# Nanobody edits at a strand-and-helix site on a DUF4160 protein

A loop phenylalanine, grouped with a strand leucine and a helix isoleucine, marks a hydrophobic patch on the target, a bacterial DUF4160 domain-containing protein. The site extends across the target's N-terminal strands and a neighboring helical surface that mixes nonpolar and charged side chains. The binder is a 122-residue nanobody (VHH). All structures and binding effects here are computational predictions, with no experimental measurements behind them.

Target sequence: MPVVYRIGGLRVVIWPNDHRPAHVHVKGAEGEAVFNLNCPDGPPELRDSYGFKVPDVNRIEAALVELVPTLCAEWRTIHGDY

Starting nanobody sequence: QVQLVESGGGLVQPGGSLRLSCAASGFSIRLNNMGWYRQAPGKQRELVARFGLIVDPEYADSVKGRFTISGDNAKNTVYLQMNSLKPEDTAVYYCNAEIYEIGDPDRAYHYWGQGTQVTVSS

Here is the predicted structure of the unmutated complex.
Amino acid sequence: MPVVYRIGGLRVVIWPNDHRPAHVHVKGAEGEAVFNLNCPDGPPELRDSYGFKVPDVNRIEAALVELVPTLCAEWRTIHGDY
Amino acid sequence: QVQLVESGGGLVQPGGSLRLSCAASGFSIRLNNMGWYRQAPGKQRELVARFGLIVDPEYADSVKGRFTISGDNAKNTVYLQMNSLKPEDTAVYYCNAEIYEIGDPDRAYHYWGQGTQVTVSS
């Protein structure tokens, strides 16, 4: 089962059948972006994006900074390592 | 524990202005949807304004151009600037947070403040 968080109306997804380096998929109605988490301390780094406007991607990135410790812990729980 | 504490309500004459504040604790306003609702006696609670991370603020048609919602992430506080107030704006105003729990992405919890009274009269 994927691990899912929300930031506003966006889903932040960790897939259980994925591989390092630690990353999340951010999904919304407008598009999708993938961020490397750069665990344990970040900062998160955009890997790929489609559909989102650049200012919105920047806002998503800033919000993910607050979640890096939580997301890295969840990634390690699921996958064992970064 | 989630808490929302509204302040800034009061009595004001038509055409006047008020600024409501909602101090939030127990969660981050940046990470969640925030809004203001209002309820006049005998009426249903209605949305006034709301915003989220990557969407422009949404306003009820009756307040567009007069009210502005904003947030201060550093103070974890949401504001409602109310200008050109009319008697029809008289209501109790409630702060709302829509929060999703870790691991429960399809269940949103709504948290409400105690409300602050706004009265617009001559």

Residues are numbered sequentially along each chain, not by an antibody scheme. In the starting model, the nanobody's CDR1 meets target Ala63 and Glu66, CDR2 reaches the patch around target Phe52, and CDR3 lies along target Val4 to Arg6. Every edit is to the nanobody, and each design is compared with the parent sequence, the best one up to that point.

## Design 1: Ile54His

Ile54His is predicted to impair binding. In the parent sequence, this CDR2 isoleucine rests against target Leu10, Phe52, Asp56 and Ile60. The histidine variant cannot be placed reliably, so its contacts are unknown. A flat, polar ring is probably a poor substitute for an aliphatic side chain in this largely hydrophobic patch.

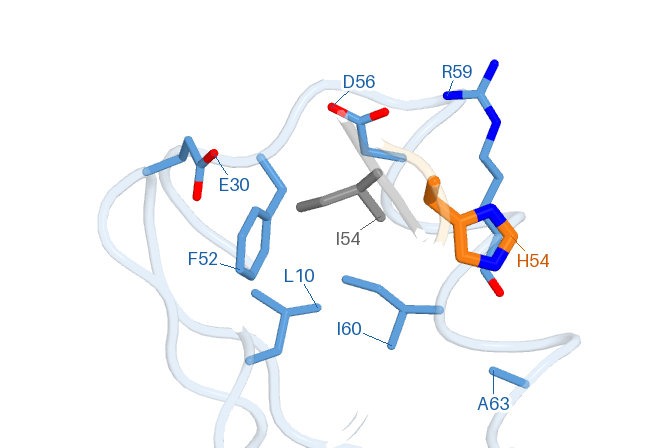
Ile54His laid onto the earlier design's pose, with the old side chain gray, the new one orange, and target residues including Leu10, Phe52 and Ile60 blue. Only one of the repeated predictions is pictured each time, with dashes for its possible hydrogen bonds; the discussion ignores those that don't recur across predictions.

## Design 2: Ile54Pro

Ile54Pro comes out behind in the prediction, again without a dependable model of the complex. Proline is nonpolar, but its ring folds back onto the backbone. It may fall short of target Leu10 and Phe52 or distort CDR2. Ile54 stays.

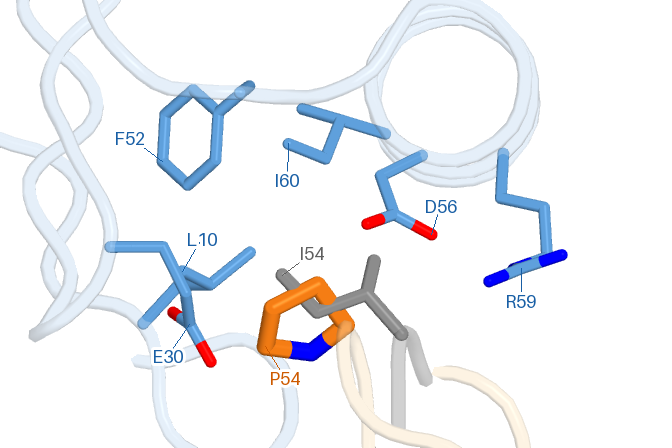
Ile54Pro near target Leu10, Phe52, Asp56 and Ile60.

## Design 3: Gly103Arg

Gly103Arg is predicted to improve binding. The CDR3 glycine only grazes target Val4, whereas arginine lies against target Glu74 and forms a salt bridge with it. Nanobody Ile54 also gains contact with target Arg59. The likely benefit is a long, positive side chain reaching a helix carboxylate that glycine cannot engage. This design becomes the parent sequence.

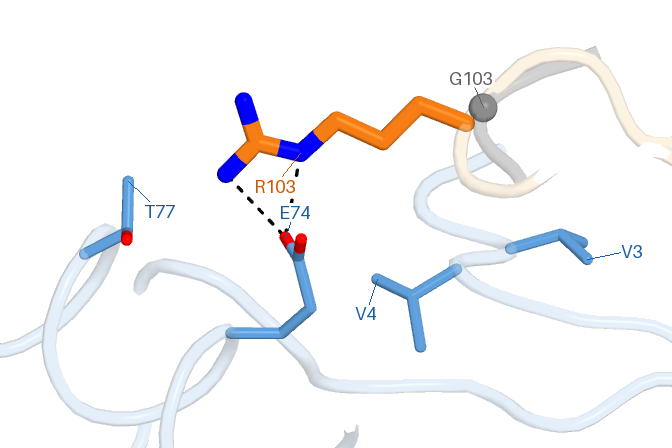
Gly103Arg with target Val3, Val4, Glu74 and Thr77.

## Design 4: Leu31Asp

With Leu31Asp, the design falls far behind in the prediction. The CDR1 leucine sits against target Ala63 and Leu67 while its backbone hydrogen-bonds to that of target Gly8. No trustworthy pose emerges for the variant. Aspartate would put a short, charged group on a nonpolar surface near target Glu66, a plausible source of the penalty.

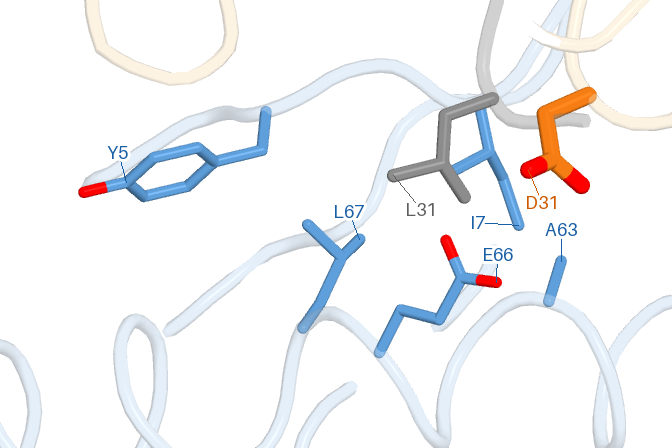
Leu31Asp among target Ile7, Ala63, Glu66 and Leu67.

## Design 5: Arg30Val

Arg30Val is predicted to weaken binding. This CDR1 arginine covers target Ala62 and Ala63 and forms a salt bridge with target Glu66. The variant's position on the target is uncertain, but valine lacks both the length and the charge to reproduce that combination. Arg30 is retained.

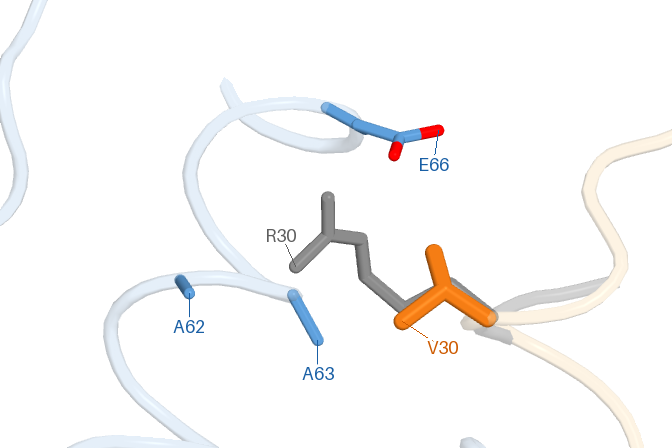
Arg30Val beside target Ala62, Ala63 and Glu66.

## Design 6: Ile54His

Ile54His, now made in the parent sequence carrying Arg103, comes out far behind in the prediction. The isoleucine here contacts target Leu10, Phe52, Asp56 and Arg59, and histidine again leaves the binding geometry unresolved. The added CDR3 salt bridge apparently cannot compensate for a poor match in the hydrophobic patch.

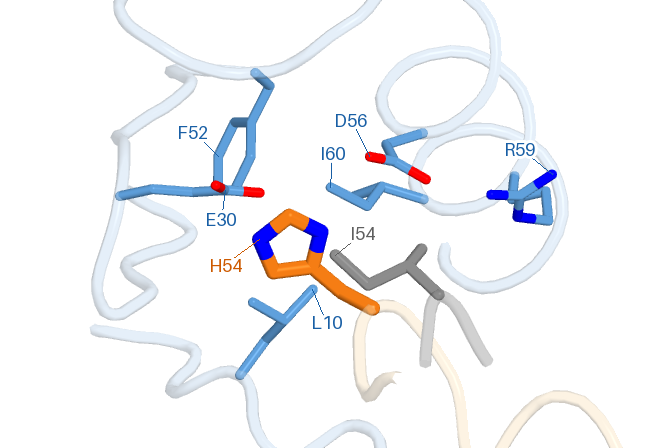
Ile54His with target Leu10, Phe52, Asp56 and Arg59.

## Design 7: Asn32His + Ile102Leu

Asn32His + Ile102Leu comes out ahead in the prediction. In CDR1, Asn32 has no persistent target contact, and histidine only brushes target Tyr5 and Gly8. In CDR3, leucine meets target Tyr5 and Glu74 just as isoleucine does. Nanobody Ile54 loses contact with target Arg59. These small shifts do not explain the gain, and neither edit can be credited alone. Both are carried forward.

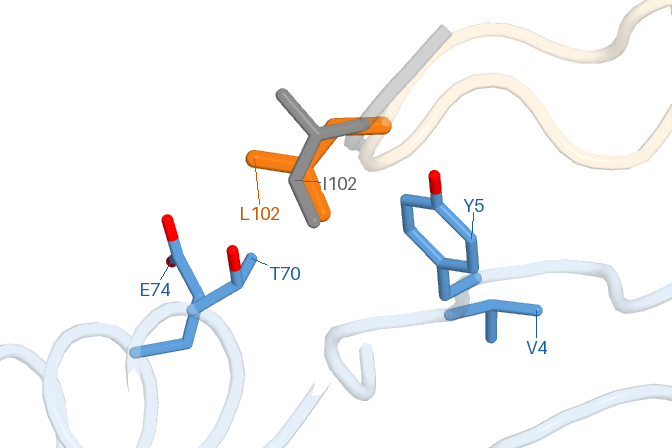
Ile102Leu near target Val4, Tyr5, Thr70 and Glu74.

## Design 8: Val55Glu

Predicted binding improves with Val55Glu. The CDR2 valine makes no lasting contact with the target, and glutamate only skims target Gly9. A charged side chain may suit this peripheral position better than a hydrophobic one, although the contacts offer no clear explanation. Glu55 joins the parent sequence.

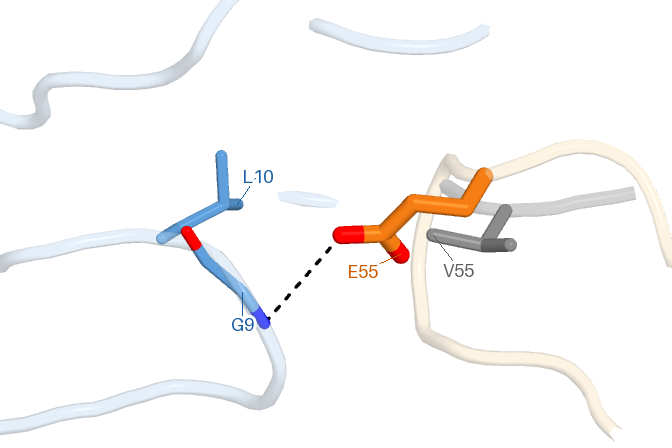
Val55Glu beside target Gly9 and Leu10.

## Design 9: Arg30Tyr + Leu31Ile

Arg30Tyr + Leu31Ile is predicted to impair binding severely. Tyrosine still covers target Ala62 and Ala63, but the salt bridge to target Glu66 gives way to a hydrogen bond with the backbone of target Arg59. Isoleucine keeps contact with target Ile7, Ala63 and Leu67 but loses the backbone hydrogen bond to target Gly8. Nanobody Leu102 registers added packing on target Glu74. Either CDR1 edit could account for the decline, and neither is kept.

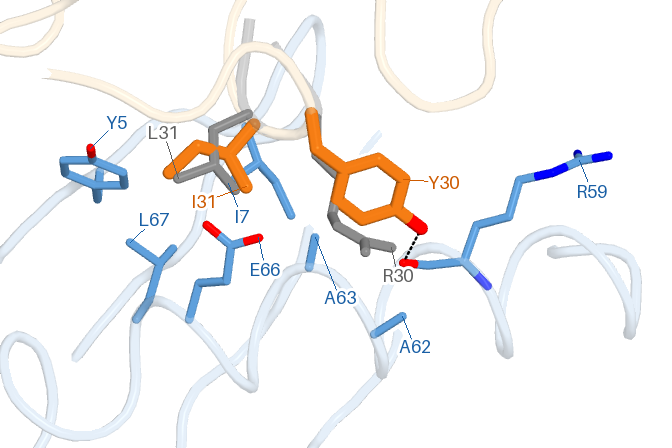
Arg30Tyr + Leu31Ile with target Ile7, Arg59, Ala62, Ala63, Glu66 and Leu67.

## Design 10: Leu31Ser

Leu31Ser lands far behind the parent sequence in the prediction. Serine preserves the backbone hydrogen bond to target Gly8 but gives up the packing against target Ile7, Ala63 and Leu67. Nanobody Pro105 picks up target Val3. The backbone bond thus appears insufficient without a side chain that fills the nonpolar surface between strand and helix.

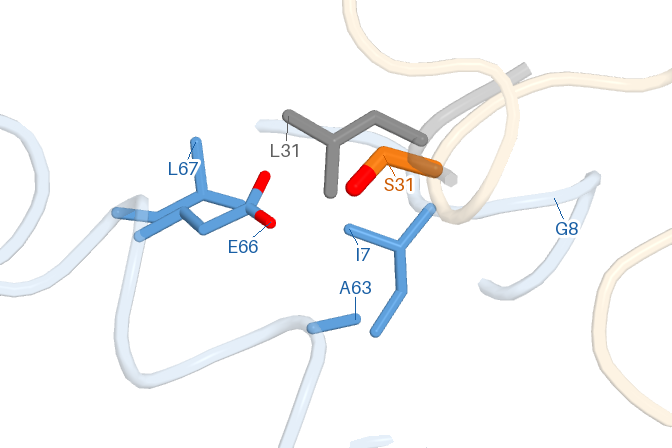
Leu31Ser with target Ile7, Gly8, Ala63 and Leu67.

## Design 11: Ile54Val + Pro105Leu

Ile54Val + Pro105Leu comes out about level in the prediction. Valine keeps target Leu10 and Asp56 and trades Phe52 for Ile60. In CDR3, leucine retains proline's contacts with target Val4 and Arg6, including the backbone hydrogen bond to Arg6, and adds target Val3 and Tyr5. Both edits may be tolerated because they remain aliphatic, or their effects may cancel. The parent sequence is unchanged.

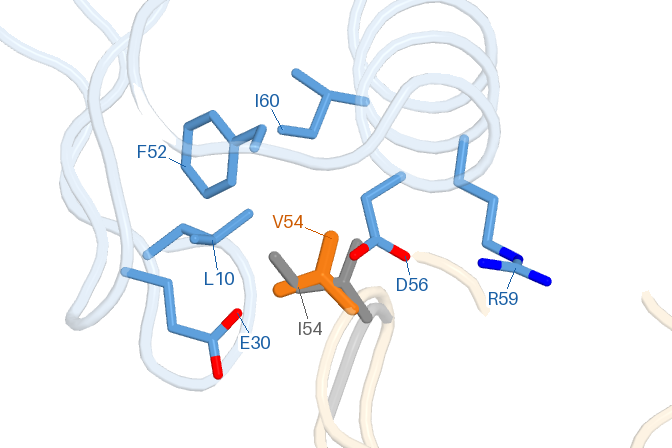
Ile54Val near target Leu10, Phe52, Asp56 and Ile60.

## Design 12: Asn33Arg + Tyr100Lys

Asn33Arg + Tyr100Lys brings a large drop in predicted binding. In the parent sequence, CDR1 Asn33 rests on target Gly8, while CDR3 Tyr100 lies against target Arg6 and hydrogen-bonds to it. The variant yields no reliable complex. Adding positive charges near target Arg6 could cause repulsion, and the tyrosine ring is lost as well, but the two edits cannot be separated.

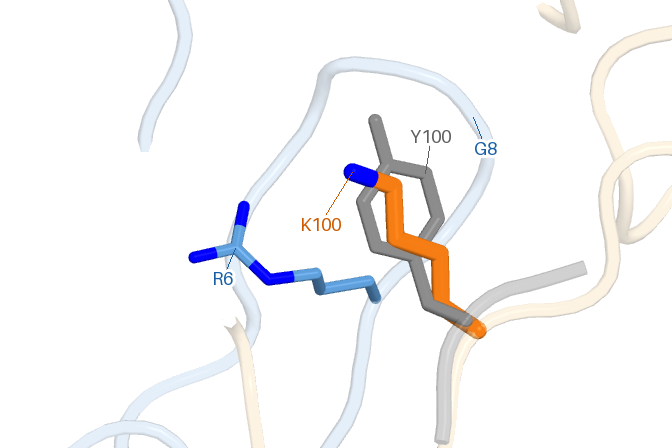
Tyr100Lys beside target Arg6 and Gly8.

## Design 13: Leu31Ile

On its own, Leu31Ile is predicted to impair binding sharply. Isoleucine still contacts target Ile7, Ala63 and Leu67, but the backbone hydrogen bond to target Gly8 disappears. Elsewhere, nanobody Arg30 gains packing on target Glu66, and Arg103 gains a backbone hydrogen bond to target Val4. Hydrophobicity alone seems inadequate at position 31: branching next to the backbone may change how CDR1 sits. This edit could be enough to explain Design 9.

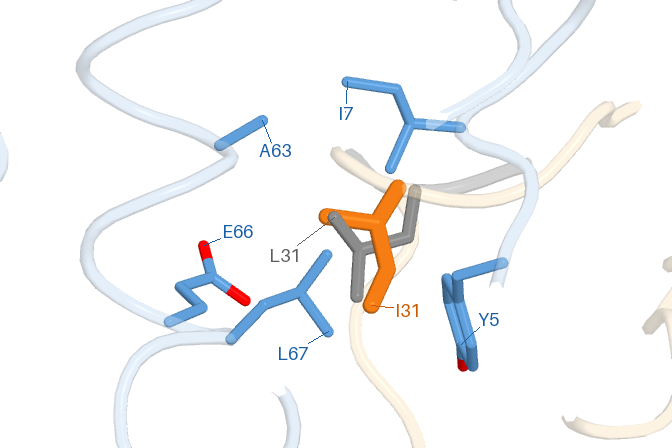
Leu31Ile among target Tyr5, Ile7, Ala63 and Leu67.

## Design 14: His32Ser + Glu55Ser

His32Ser + Glu55Ser comes out far behind in the prediction. His32 lightly touches target Gly8 and Glu55 lightly touches target Gly9, whereas neither serine holds a target contact. Such marginal losses do not account for so large a drop. Loop shape or charge may be involved, with each edit's share unknown. His32 and Glu55 remain.

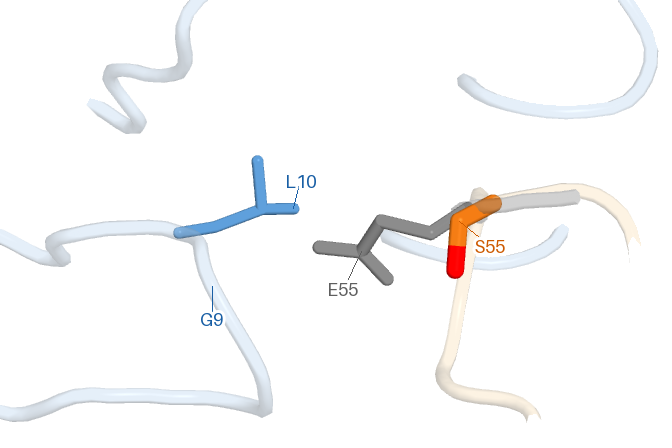
Glu55Ser near target Gly9 and Leu10.

## Design 15: Arg30Lys

The prediction puts Arg30Lys behind the parent sequence. Lysine keeps the salt bridge to target Glu66 and lies against that residue, but it leaves target Ala62 and Ala63. Together with the valine result, this suggests that the position benefits from arginine's combination of charge and helix coverage.

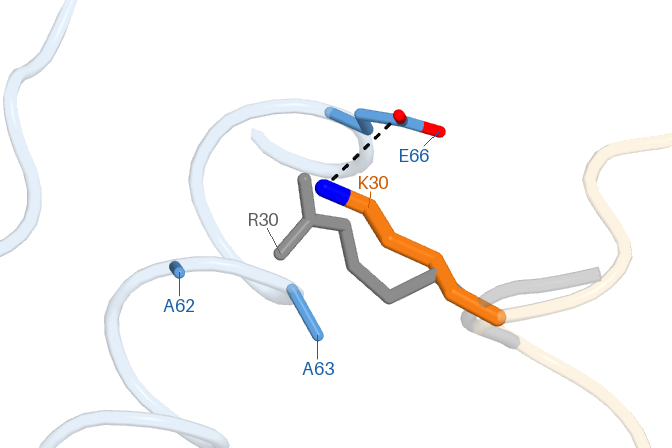
Arg30Lys with target Ala62, Ala63 and Glu66.

## Design 16: Asn33Asp

Asn33Asp is predicted to improve binding. Aspartate touches target Gly8 more lightly than asparagine does, and other contacts shift. Nanobody Arg103 gains a backbone hydrogen bond to target Val4 and packing on target Glu74, while Pro105 moves from target Val4 to Val3. Nanobody Leu31 loses both target Ile7 and the hydrogen bond to target Gly8, so that bond is evidently not indispensable. A negative charge may suit the neighborhood of target Arg6, although no salt bridge appears. Asp33 is carried forward.

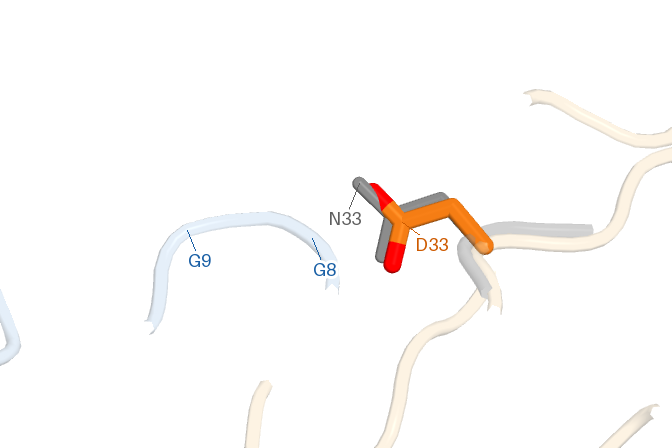
Asn33Asp beside target Gly8 and Gly9.

## Design 17: Glu101Gly

Glu101Gly comes out ahead in the prediction. Neither residue makes sustained target contact at this CDR3 position, but its neighbors rearrange. Nanobody Leu102 exchanges target Tyr5 for Glu74, and Arg103 shifts its packing from target Glu74 to Ile78 while keeping the salt bridge. The effect is probably indirect, through a more flexible loop or the removal of a negative charge. The edit is kept.

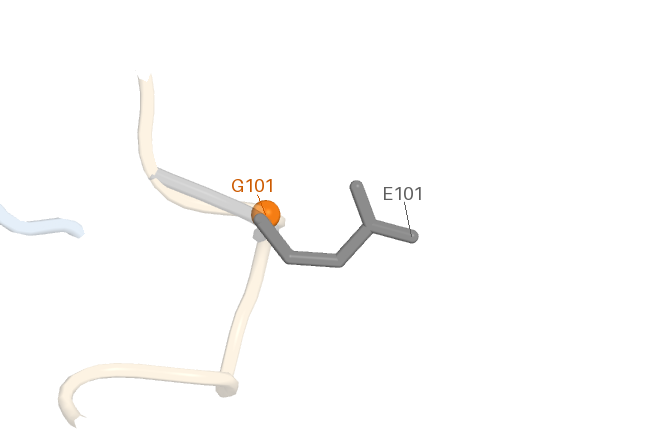
Close-up of Glu101Gly, with no target residue near enough to be drawn.

## Final design

Design 17 is the best overall, carrying Asn32His + Asn33Asp + Val55Glu + Glu101Gly + Ile102Leu + Gly103Arg. It comes out far ahead of the starting nanobody in the prediction, and its interface is modelled with confidence.

Final nanobody sequence: QVQLVESGGGLVQPGGSLRLSCAASGFSIRLHDMGWYRQAPGKQRELVARFGLIEDPEYADSVKGRFTISGDNAKNTVYLQMNSLKPEDTAVYYCNAEIYGLRDPDRAYHYWGQGTQVTVSS

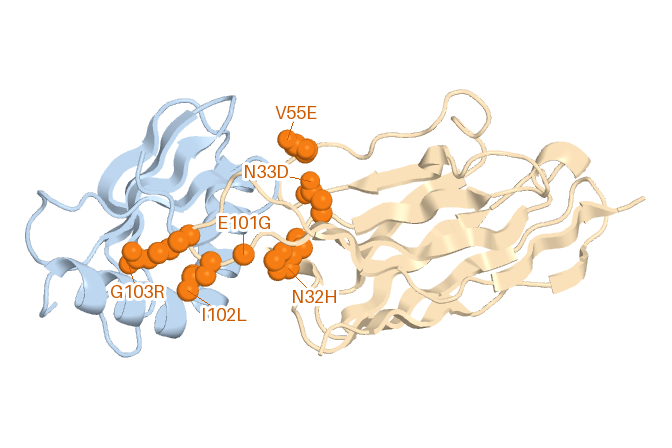
The whole final complex, with the target pale blue, the nanobody pale orange, and side chains that differ from the start as orange spheres.

## What the target wants from a binder

The predictions favor a hydrophobic center flanked by charge pairs. Nanobody position 31 calls for leucine against target Ala63 and Leu67, and position 54 for a branched aliphatic residue against target Leu10 and Phe52. Arginine is preferred at nanobody positions 30 and 103, pairing with target Glu66 and Glu74 respectively while also covering nearby nonpolar helix residues.

Along the target strand, nanobody Tyr100 and the backbone of Pro105 engage Arg6, and the backbone of nanobody Arg103 bonds to Val4. Nanobody Leu53, against target Ile7 and the helix, and Ser28, hydrogen-bonded to target Glu66, also contribute contacts, though neither is varied. At the margins, the predictions favor acidic residues at nanobody positions 33 and 55, glycine at 101, and His32 together with Leu102, for reasons that are less clear.

The edits predicted to be worth avoiding are aspartate, serine or even isoleucine at nanobody position 31, histidine or proline at 54, and valine or lysine at 30. The predictions also disfavor positive charges introduced together at 33 and 100, and serines introduced together at 32 and 55.